Reading side-chain swaps in a nanobody against a SmpA/OmlA lipoprotein

The chemical problem at this site was a mixed surface: strands and loops on which aromatic and aliphatic side chains lay among acidic and basic ones. A binder had to cover the greasy parts without burying a charge that lacked a partner. The target was a SmpA/OmlA domain-containing lipoprotein from Thalassospira, possibly just one domain of it, and the binder was a 117-residue nanobody. All structures and binding effects here came from computation, not experiment.

Target: MPPHVKAIIAPLLAILLISCDDGTGYYREKINELVPIGTTEQVTLEEVTGIGWIYTYDPLDNSYLVYDPKQNENTFVRVGIKIYLDDQRKVKNINIRSFANFM

Starting nanobody: EVQLVESGGGLVQPGGSLRLSCVGSGRISSFDSIGWYRQAPGQEPEFLARIYPNGQIYYADSVKGRFTISRDLAKSTVYLQMDYLKPEDTAVYYCNADLFSFFEMAWGQGTQVTVSS

Predicted starting complex, target first:
């Protein structure tokens, strides 16, 4: 019996996982560097504005929506950033999602 | 759903001015940002200006000092005042919304601006 029959599934699956980058990687890395869980509100806003990002407060869920103006050069994809605070006004959770529109 | 409708385009002489309007309807949120782009035939779309929910404004370097974005929240309208127009400003102008509450972008149909002597 020839032993040359081999399974080749794993490399294809790994390529598919890599190619599913939705543009959030840079923002996840930047946020983890600048505003890790437990960061105070004041430091969070200082870090966000210090790199040229814009924010607005959402009182309904005690969060900040954060915008990177450099994304304006991309007409296809946006990355949304929402930073949630706990009752002591420290970062408790961060939601980063991409969204797209086909013109 | 969200719809954006641009208006105010037309033919204007070099050095002239136009004001474009972008009227939004449907599920528009106070957390959405509104911007302007333009596209000439055979070119990629070019960003011009965006106004963010907190009122901050971001301009492309190419139009700083000539173009002014503003908004009227009561009318769900964003304006682009274009002054000192040049023939290279000839393009279709589009407004765009980043709809963070719905995880999508919306585009208007475009309005033609032609700057010609």
């Amino acid at each position: 019996m020839p032993p040359h029959v081999k399974a080749i599934i794993a490399p294809l699956l790994a390529i598919l996982l890599i190619s599913c980058d939705d543009g959030t990687g840079y923002y996840r890395e930047k946020i983890n560097e600048l505003v890790p869980i437990g960061t105070t509100e004041q430091v969070t806003l200082e870090e966000v504005t210090g790199i040229g990002w814009i924010y607005t407060y959402d009182p309904l869920d005690n969060s900040y929506l954060v915008y990177d103006p450099k994304q304006n050069e991309n007409t296809f994809v946006r990355v949304g950033i929402k930073i949630y605070l706990d009752d002591q006004r420290k970062v408790k959770n961060i939601n980063i999602r991409s969204f797209a529109n086909f013109m | 759903e969200v719809q954006l409708v641009e208006s105010g385009g037309g033919l204007v002489q070099p050095g002239g001015s136009l004001r474009l309007s972008c009227v939004g309807s449907g599920r528009i949120s106070s957390f959405d940002s509104i911007g302007w782009y333009r596209q000439a035939p055979g070119q990629e779309p070019e960003f011009l200006a965006r106004i963010y929910p907190n009122g901050q404004i971001y301009y492309a370097d190419s139009v700083k000092g000539r173009f002014t974005i503003s908004r009227d929240l009561a009318k769900s309208t964003v304006y682009l005042q274009m002054d000192y127009l040049k023939p290279e400003d000839t393009a279709v102008y589009y407004c765009n919304a980043d709809l963070f509450s719905f995880f999508e972008m919306a585009w208007g149909q475009g309005t033609q601006v032609t700057v010609s002597s």

Numbering is sequential along each chain rather than by an antibody scheme. Target residues are labelled as such, and all others belong to the binder.

At the start, CDR1 and CDR2 lay around the target's Ile54, Asp58 and Tyr67, CDR3 covered its Arg78 and Phe99, and framework residues met its loop around Asn72. Each candidate was built on the current lead, the best design up to that point, and compared with it.

1. Phe31His + Arg50Trp + Tyr52Leu + Ala106Tyr greatly reduced predicted binding. In CDR1, Phe31 had packed on the target's Asp58 and Leu65, whereas histidine only grazed the surface. In CDR2, Leu52 kept the target's Ile54 but lost the ring's contacts with its Tyr67, Pro69 and Asn72. Trp50 added packing at the cost of a hydrogen bond, and Tyr106 found no steady partner. Losing two well-seated rings probably hurt.

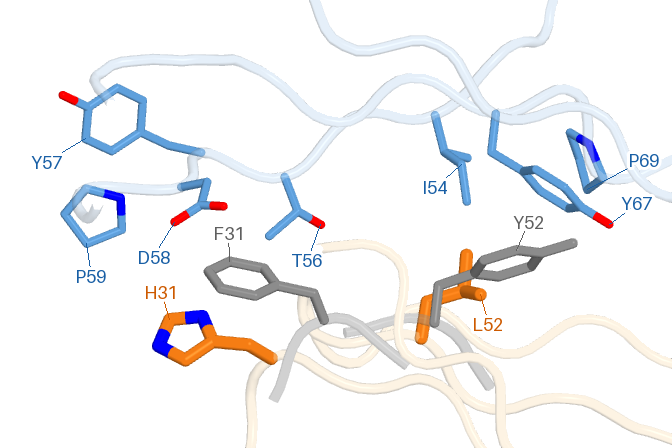
Tyr52Leu and Phe31His near the target's Ile54, Asp58 and Tyr67, with old side chains gray, new ones orange and target residues blue. Dashes in these pictures mark polar contacts in a single prediction; the discussion ignores those that don't recur across predictions.

2. Pro53Thr + Tyr58Phe came out behind in the prediction. Thr53 hydrogen-bonded to the target's Thr56 but gave up proline's packing on that residue and on target Tyr67. Phe58 still covered the target's Pro69 and also reached its Ile54. Phe31 lost its backbone hydrogen bond to target Tyr67, so removing the rigid proline may have unsettled the neighbouring loop too.

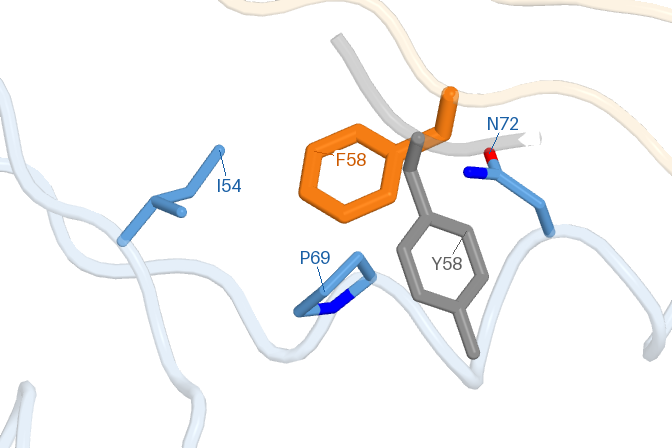
Tyr58Phe beside the target's Ile54, Pro69 and Asn72.

3. With Phe31Lys + Tyr58Ser, predicted binding was essentially unchanged, and the current lead stayed. Lys31 laid its aliphatic stem on the target's Thr56 and Leu65 and formed a salt bridge with its Asp58. Ser58 kept only a light touch on target Pro69. A gain may have offset a loss, or neither ring was essential.

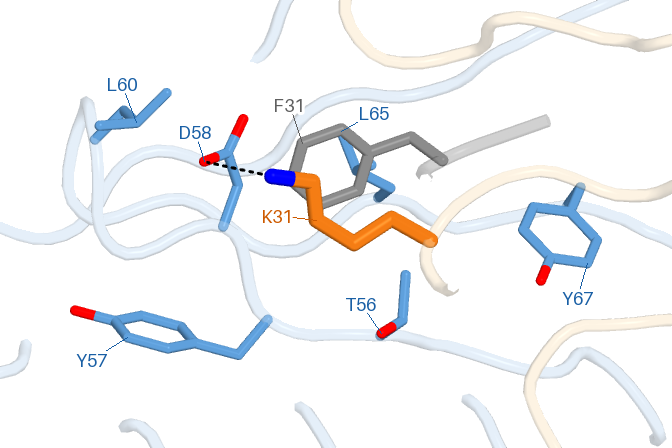
Phe31Lys with the target's Thr56, Asp58 and Leu65.

4. Phe31Leu + Phe103Ile made the nanobody less likely to bind, by the model. Leu31 packed only on the target's Leu65, losing its Asp58 and the backbone bond to its Tyr67. In CDR3, Ile103 kept the target's Arg97 but not its Phe99. Both swaps replaced a flat ring with a smaller branched group, and the thinner coverage plausibly outweighed new hydrogen bonds elsewhere.

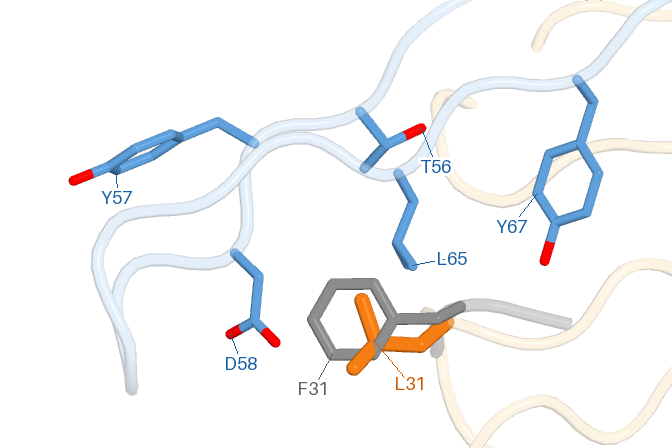
Phe31Leu near the target's Asp58, Leu65 and Tyr67.

5. Tyr58Lys + Phe103Leu fell far behind in the prediction. Lys58 traded packing on the target's Pro69 for backbone hydrogen bonds and a salt bridge to its Glu73, while Leu103 retained both the target's Arg97 and Phe99. Framework Tyr37 shifted toward target Glu73, and Phe31 lost its backbone bond. These contacts did not explain so large a drop.

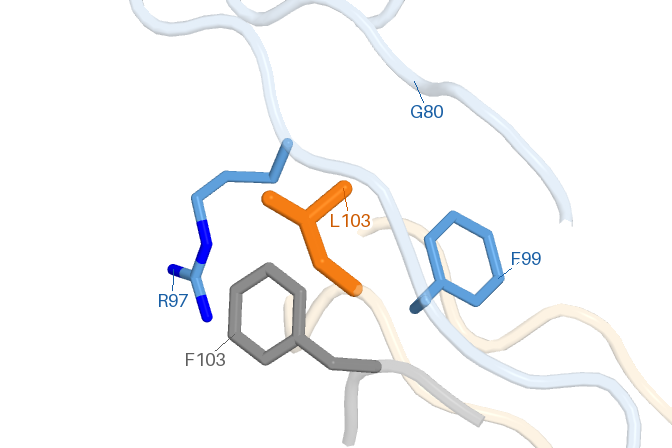
Phe103Leu against the target's Gly80, Arg97 and Phe99.

6. Predicted binding was sharply reduced by Phe31Leu + Tyr52Ala + Tyr58Ile + Glu104Asp. Leu31, Ala52 and Ile58 merely brushed surfaces on which three aromatic rings had packed, and Asp104 stayed as peripheral as the glutamate. Pro53 and Asn54 also lost their hold on the target strand beside them. As in candidate 1, shrinking Tyr52 accompanied a large loss, although other swaps could share the blame.

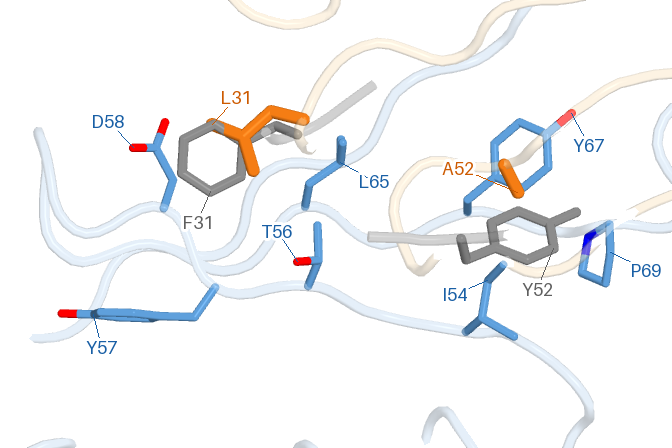
Phe31Leu and Tyr52Ala near the target's Ile54, Leu65, Tyr67 and Pro69.

7. Phe31Trp + Tyr52Phe + Phe103Gln + Met105Thr was less likely to bind, by the model. Trp31 spread along target residues Thr56 to Pro59, and Phe52 preserved the ring packing without tyrosine's hydrogen bond. CDR3 gave up more: Gln103 lost the target's Phe99, and short Thr105 hardly reached the target's Arg78 and Phe99, which methionine had covered. That lost nonpolar cover was a plausible cause.

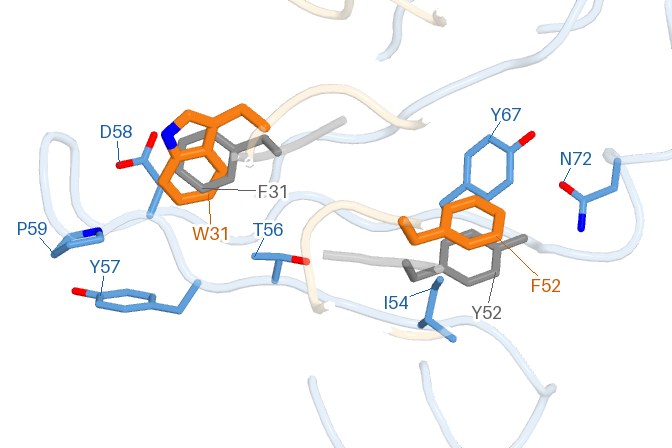
Phe31Trp and Tyr52Phe with the target's Thr56, Pro59, Tyr67 and Asn72.

8. Ser101Arg + Glu104Arg improved predicted binding, and this candidate became the current lead. Ser101 had lacked a steady partner, but arginine was long enough to form a salt bridge with the target's Asp58 and pack on its Leu60. Arg104, like the glutamate, only skimmed target Phe99. Phe103 gained the target's Lys82, and Trp107 added a hydrogen bond. The new charge pair was the likeliest contributor, though the two swaps were not tested separately.

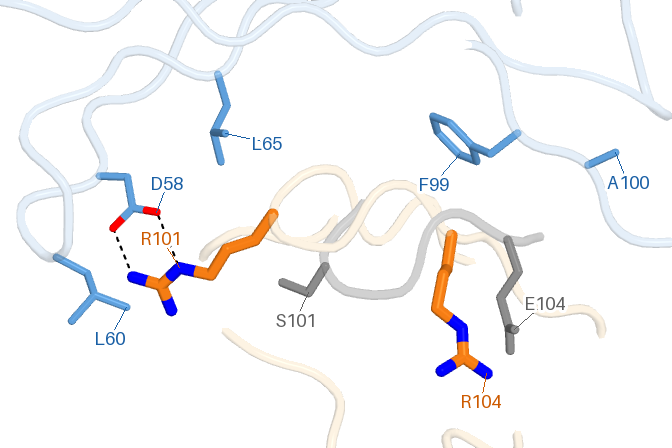
Ser101Arg and Glu104Arg near the target's Asp58, Leu60 and Phe99.

9. Arg101Phe + Phe103Tyr came out behind in the prediction. Phe101 could not replace the salt bridge and found no lasting contact. Phe103 had lain across the target's Gly80, Lys82, Asn95, Arg97 and Phe99, but tyrosine held only target Arg97, despite hydrogen-bonding to it. The whole pose shifted, which suggested that one or both positions had been helping to locate the binder.

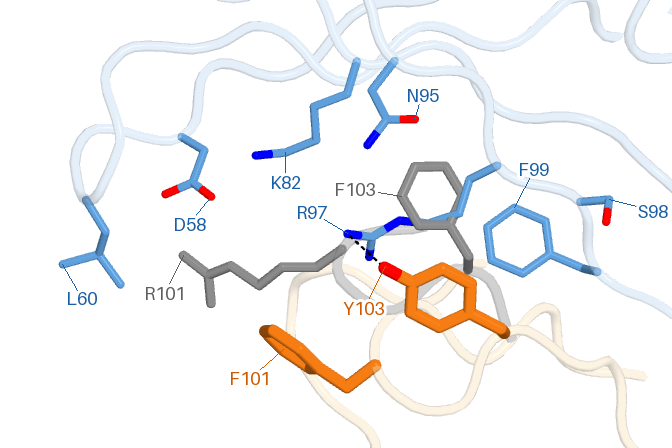
Phe103Tyr and Arg101Phe with the target's Asp58, Leu60, Arg97 and Phe99.

10. The model rated Tyr58Ile + Phe103Trp much less likely to bind. Ile58 still packed on the target's Pro69, and Trp103 covered the same target residues as phenylalanine. Elsewhere, Tyr37 moved from the target's Asn72 and Thr75 toward its Glu73, and Phe31 lost target Pro59. Such modest changes left the size of the drop unexplained.

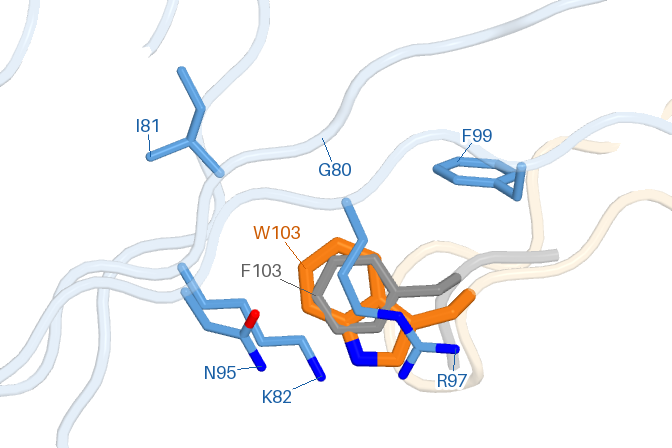
Phe103Trp over the target's Gly80, Lys82, Arg97 and Phe99.

11. Phe31Val + Tyr58Ile + Asp98Lys + Phe103Tyr heavily reduced predicted binding. The model could not place this candidate reliably, so its contacts were unknown. In the current lead, Asp98 formed a salt bridge with the target's Arg78, and lysine would have turned that attraction into repulsion. This was a reasonable suspect, but three aromatic positions changed at the same time.

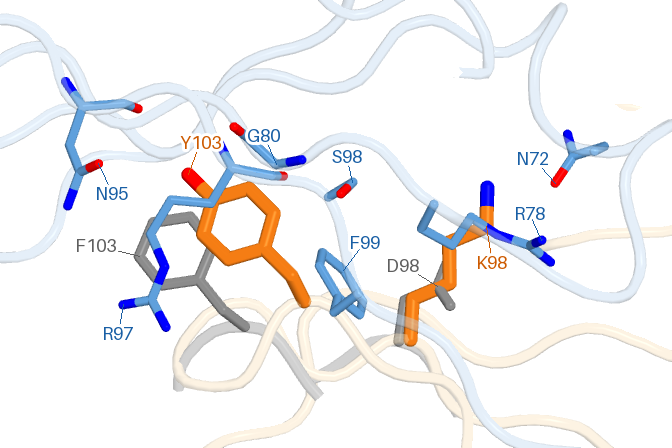
Phe103Tyr and Asp98Lys near the target's Arg78, Arg97 and Phe99, with the candidate laid onto the earlier design's pose.

12. Phe103Trp + Met105Glu came out about level in the prediction and was not carried forward. Trp103 again filled the patch around the target's Gly80, where the lack of a side chain leaves room for a broad ring. Glu105 packed only on the target's Arg78, without a salt bridge, and lost methionine's other contacts. Tryptophan could evidently be accommodated, which cast suspicion on Ile58 in candidate 10.

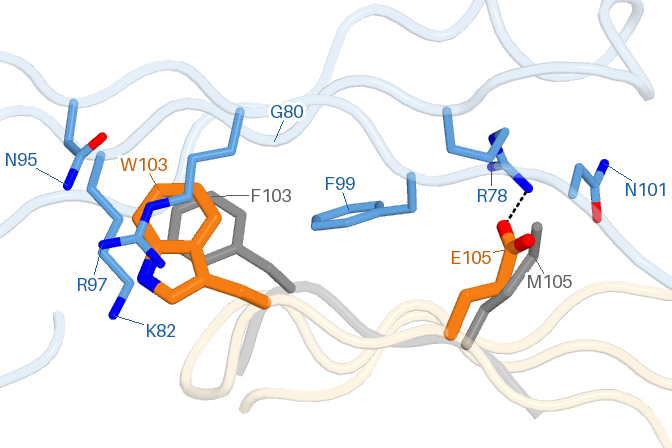
Phe103Trp and Met105Glu with the target's Arg78, Gly80, Arg97 and Phe99.

13. Ser30Leu + Tyr58Thr + Phe100Ile + Phe103Trp was more likely to bind, by the model, and took over as the current lead. Ile100 kept the target's Tyr67 and Gly80 and exchanged its Phe99 for its Leu65 and Lys82, while Trp103 continued to cover target Phe99. Leu30 had no steady contact, and Thr58 just brushed target Pro69. Ser33 gained packing on the target's Tyr67, and Tyr37 hydrogen-bonded to its Glu73. A compact isoleucine may have fitted well beside the larger indole, but no swap was isolated.

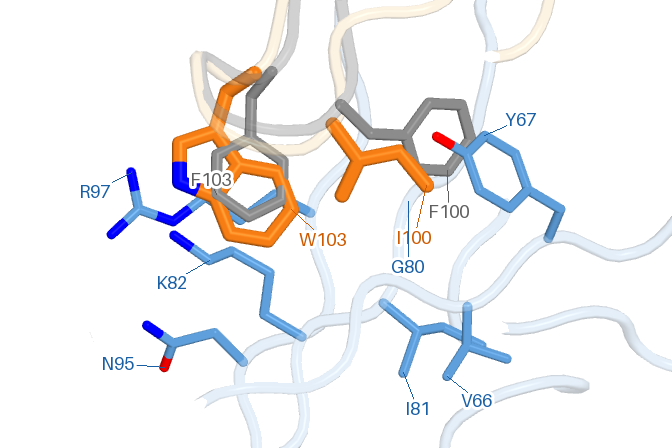
Phe103Trp and Phe100Ile among the target's Tyr67, Gly80, Lys82 and Arg97.

14. Asp32Ser + Pro53Met + Asp98Trp + Arg101Asp landed far behind in the prediction. No dependable pose emerged, so only the earlier contacts offered clues. Trp98 removed the charge partner of the target's Arg78, and Asp101 put an acid where arginine had paired with its Asp58. Met53 replaced a proline packed on the target's Thr56 and Tyr67, whereas Asp32 had made little contact. Losing both CDR3 salt bridges probably mattered.

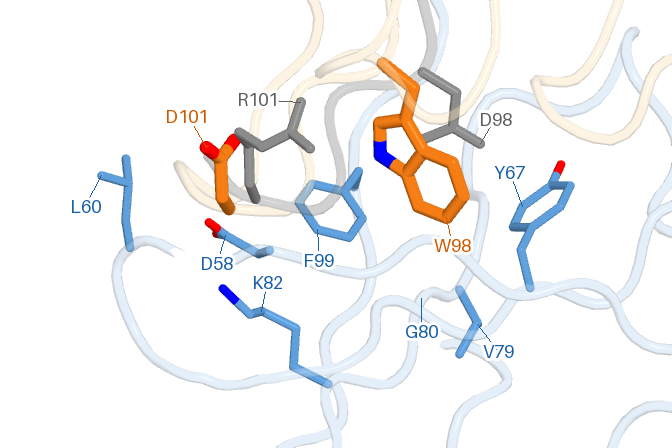
Asp98Trp and Arg101Asp near the target's Asp58, Leu60 and Tyr67.

15. Arg50Tyr + Arg101Ser left predicted binding greatly reduced. In the current lead, Arg50 formed a salt bridge with the target's Glu73, and Arg101 formed one with its Asp58. Both replacements were uncharged and made only glancing contact, and Tyr37 lost its hydrogen bonds to target Glu73. Relieving the like-charge approach between Arg50 and the target's Arg78 apparently did not compensate.

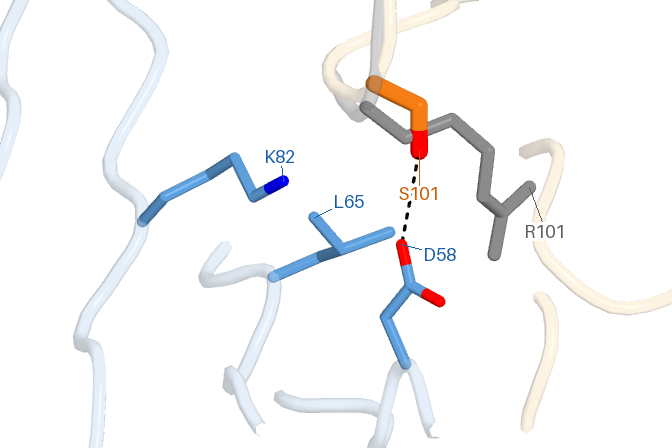
Arg101Ser beside the target's Asp58, Leu65 and Lys82.

16. Phe31Leu + Asp32Ser came out ahead in the prediction and became the current lead. Phe31 had by then lost steady contact with the target. Leu31 made a backbone hydrogen bond to the target's Tyr67, and the Leu30 backbone gained one to its Thr56. Ser32, like the aspartate, only grazed target Tyr67. The gain may therefore have come from a better-seated CDR1 backbone. Phe31Leu had appeared in candidates 4 and 6, but there it displaced a ring that was still packing, and it had different companion swaps.

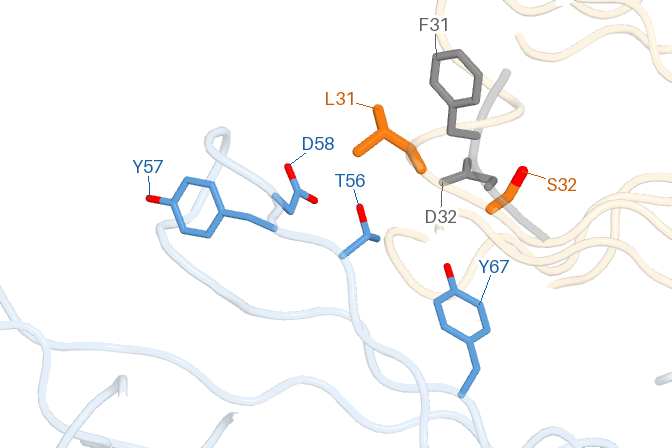
Phe31Leu and Asp32Ser near the target's Thr56, Asp58 and Tyr67, with the earlier binder laid onto the candidate's pose.

Candidate 16 was the best design overall, far ahead of the start in predicted binding and with a confidently modelled interface. It carried Ser30Leu + Phe31Leu + Asp32Ser + Tyr58Thr + Phe100Ile + Ser101Arg + Phe103Trp + Glu104Arg.

Final nanobody: EVQLVESGGGLVQPGGSLRLSCVGSGRISLLSSIGWYRQAPGQEPEFLARIYPNGQITYADSVKGRFTISRDLAKSTVYLQMDYLKPEDTAVYYCNADLIRFWRMAWGQGTQVTVSS

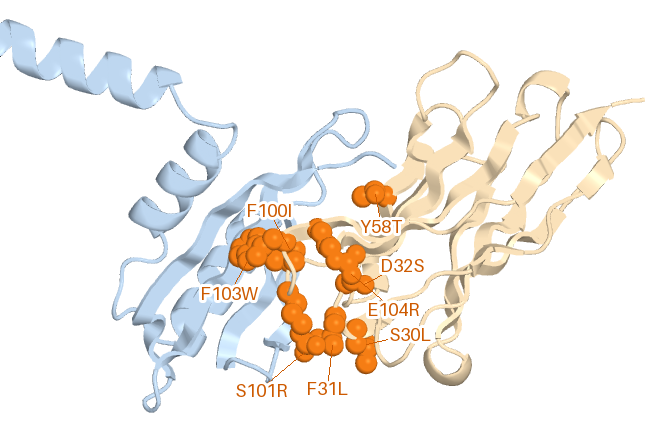
The whole final complex, with the target pale blue, the binder pale orange and side chains that differ from the start shown as orange spheres.

For this target, the predictions favored three charge pairs: Arg101 with the target's Asp58, Asp98 with its Arg78, and Arg50 with its Glu73. Among these they favored nonpolar cover, namely a ring at 52 and proline at 53 around the target's Tyr67, isoleucine at 100 near its Leu65, and tryptophan or phenylalanine at 103 over its Gly80, Arg97 and Phe99. CDR1 ended up contributing mainly backbone hydrogen bonds, and the best side chain at 31 seemed to depend on context. Position 58 tolerated a small hydroxyl side chain, and Met105 could be exchanged for glutamate alongside Trp103.

The predictions argued against removing or reversing the paired charges, shrinking 52, replacing Pro53, putting isoleucine or lysine at 58, and using aliphatic residues, glutamine or tyrosine at 103. Every candidate combined several swaps, so these preferences remain inferences about predicted binding.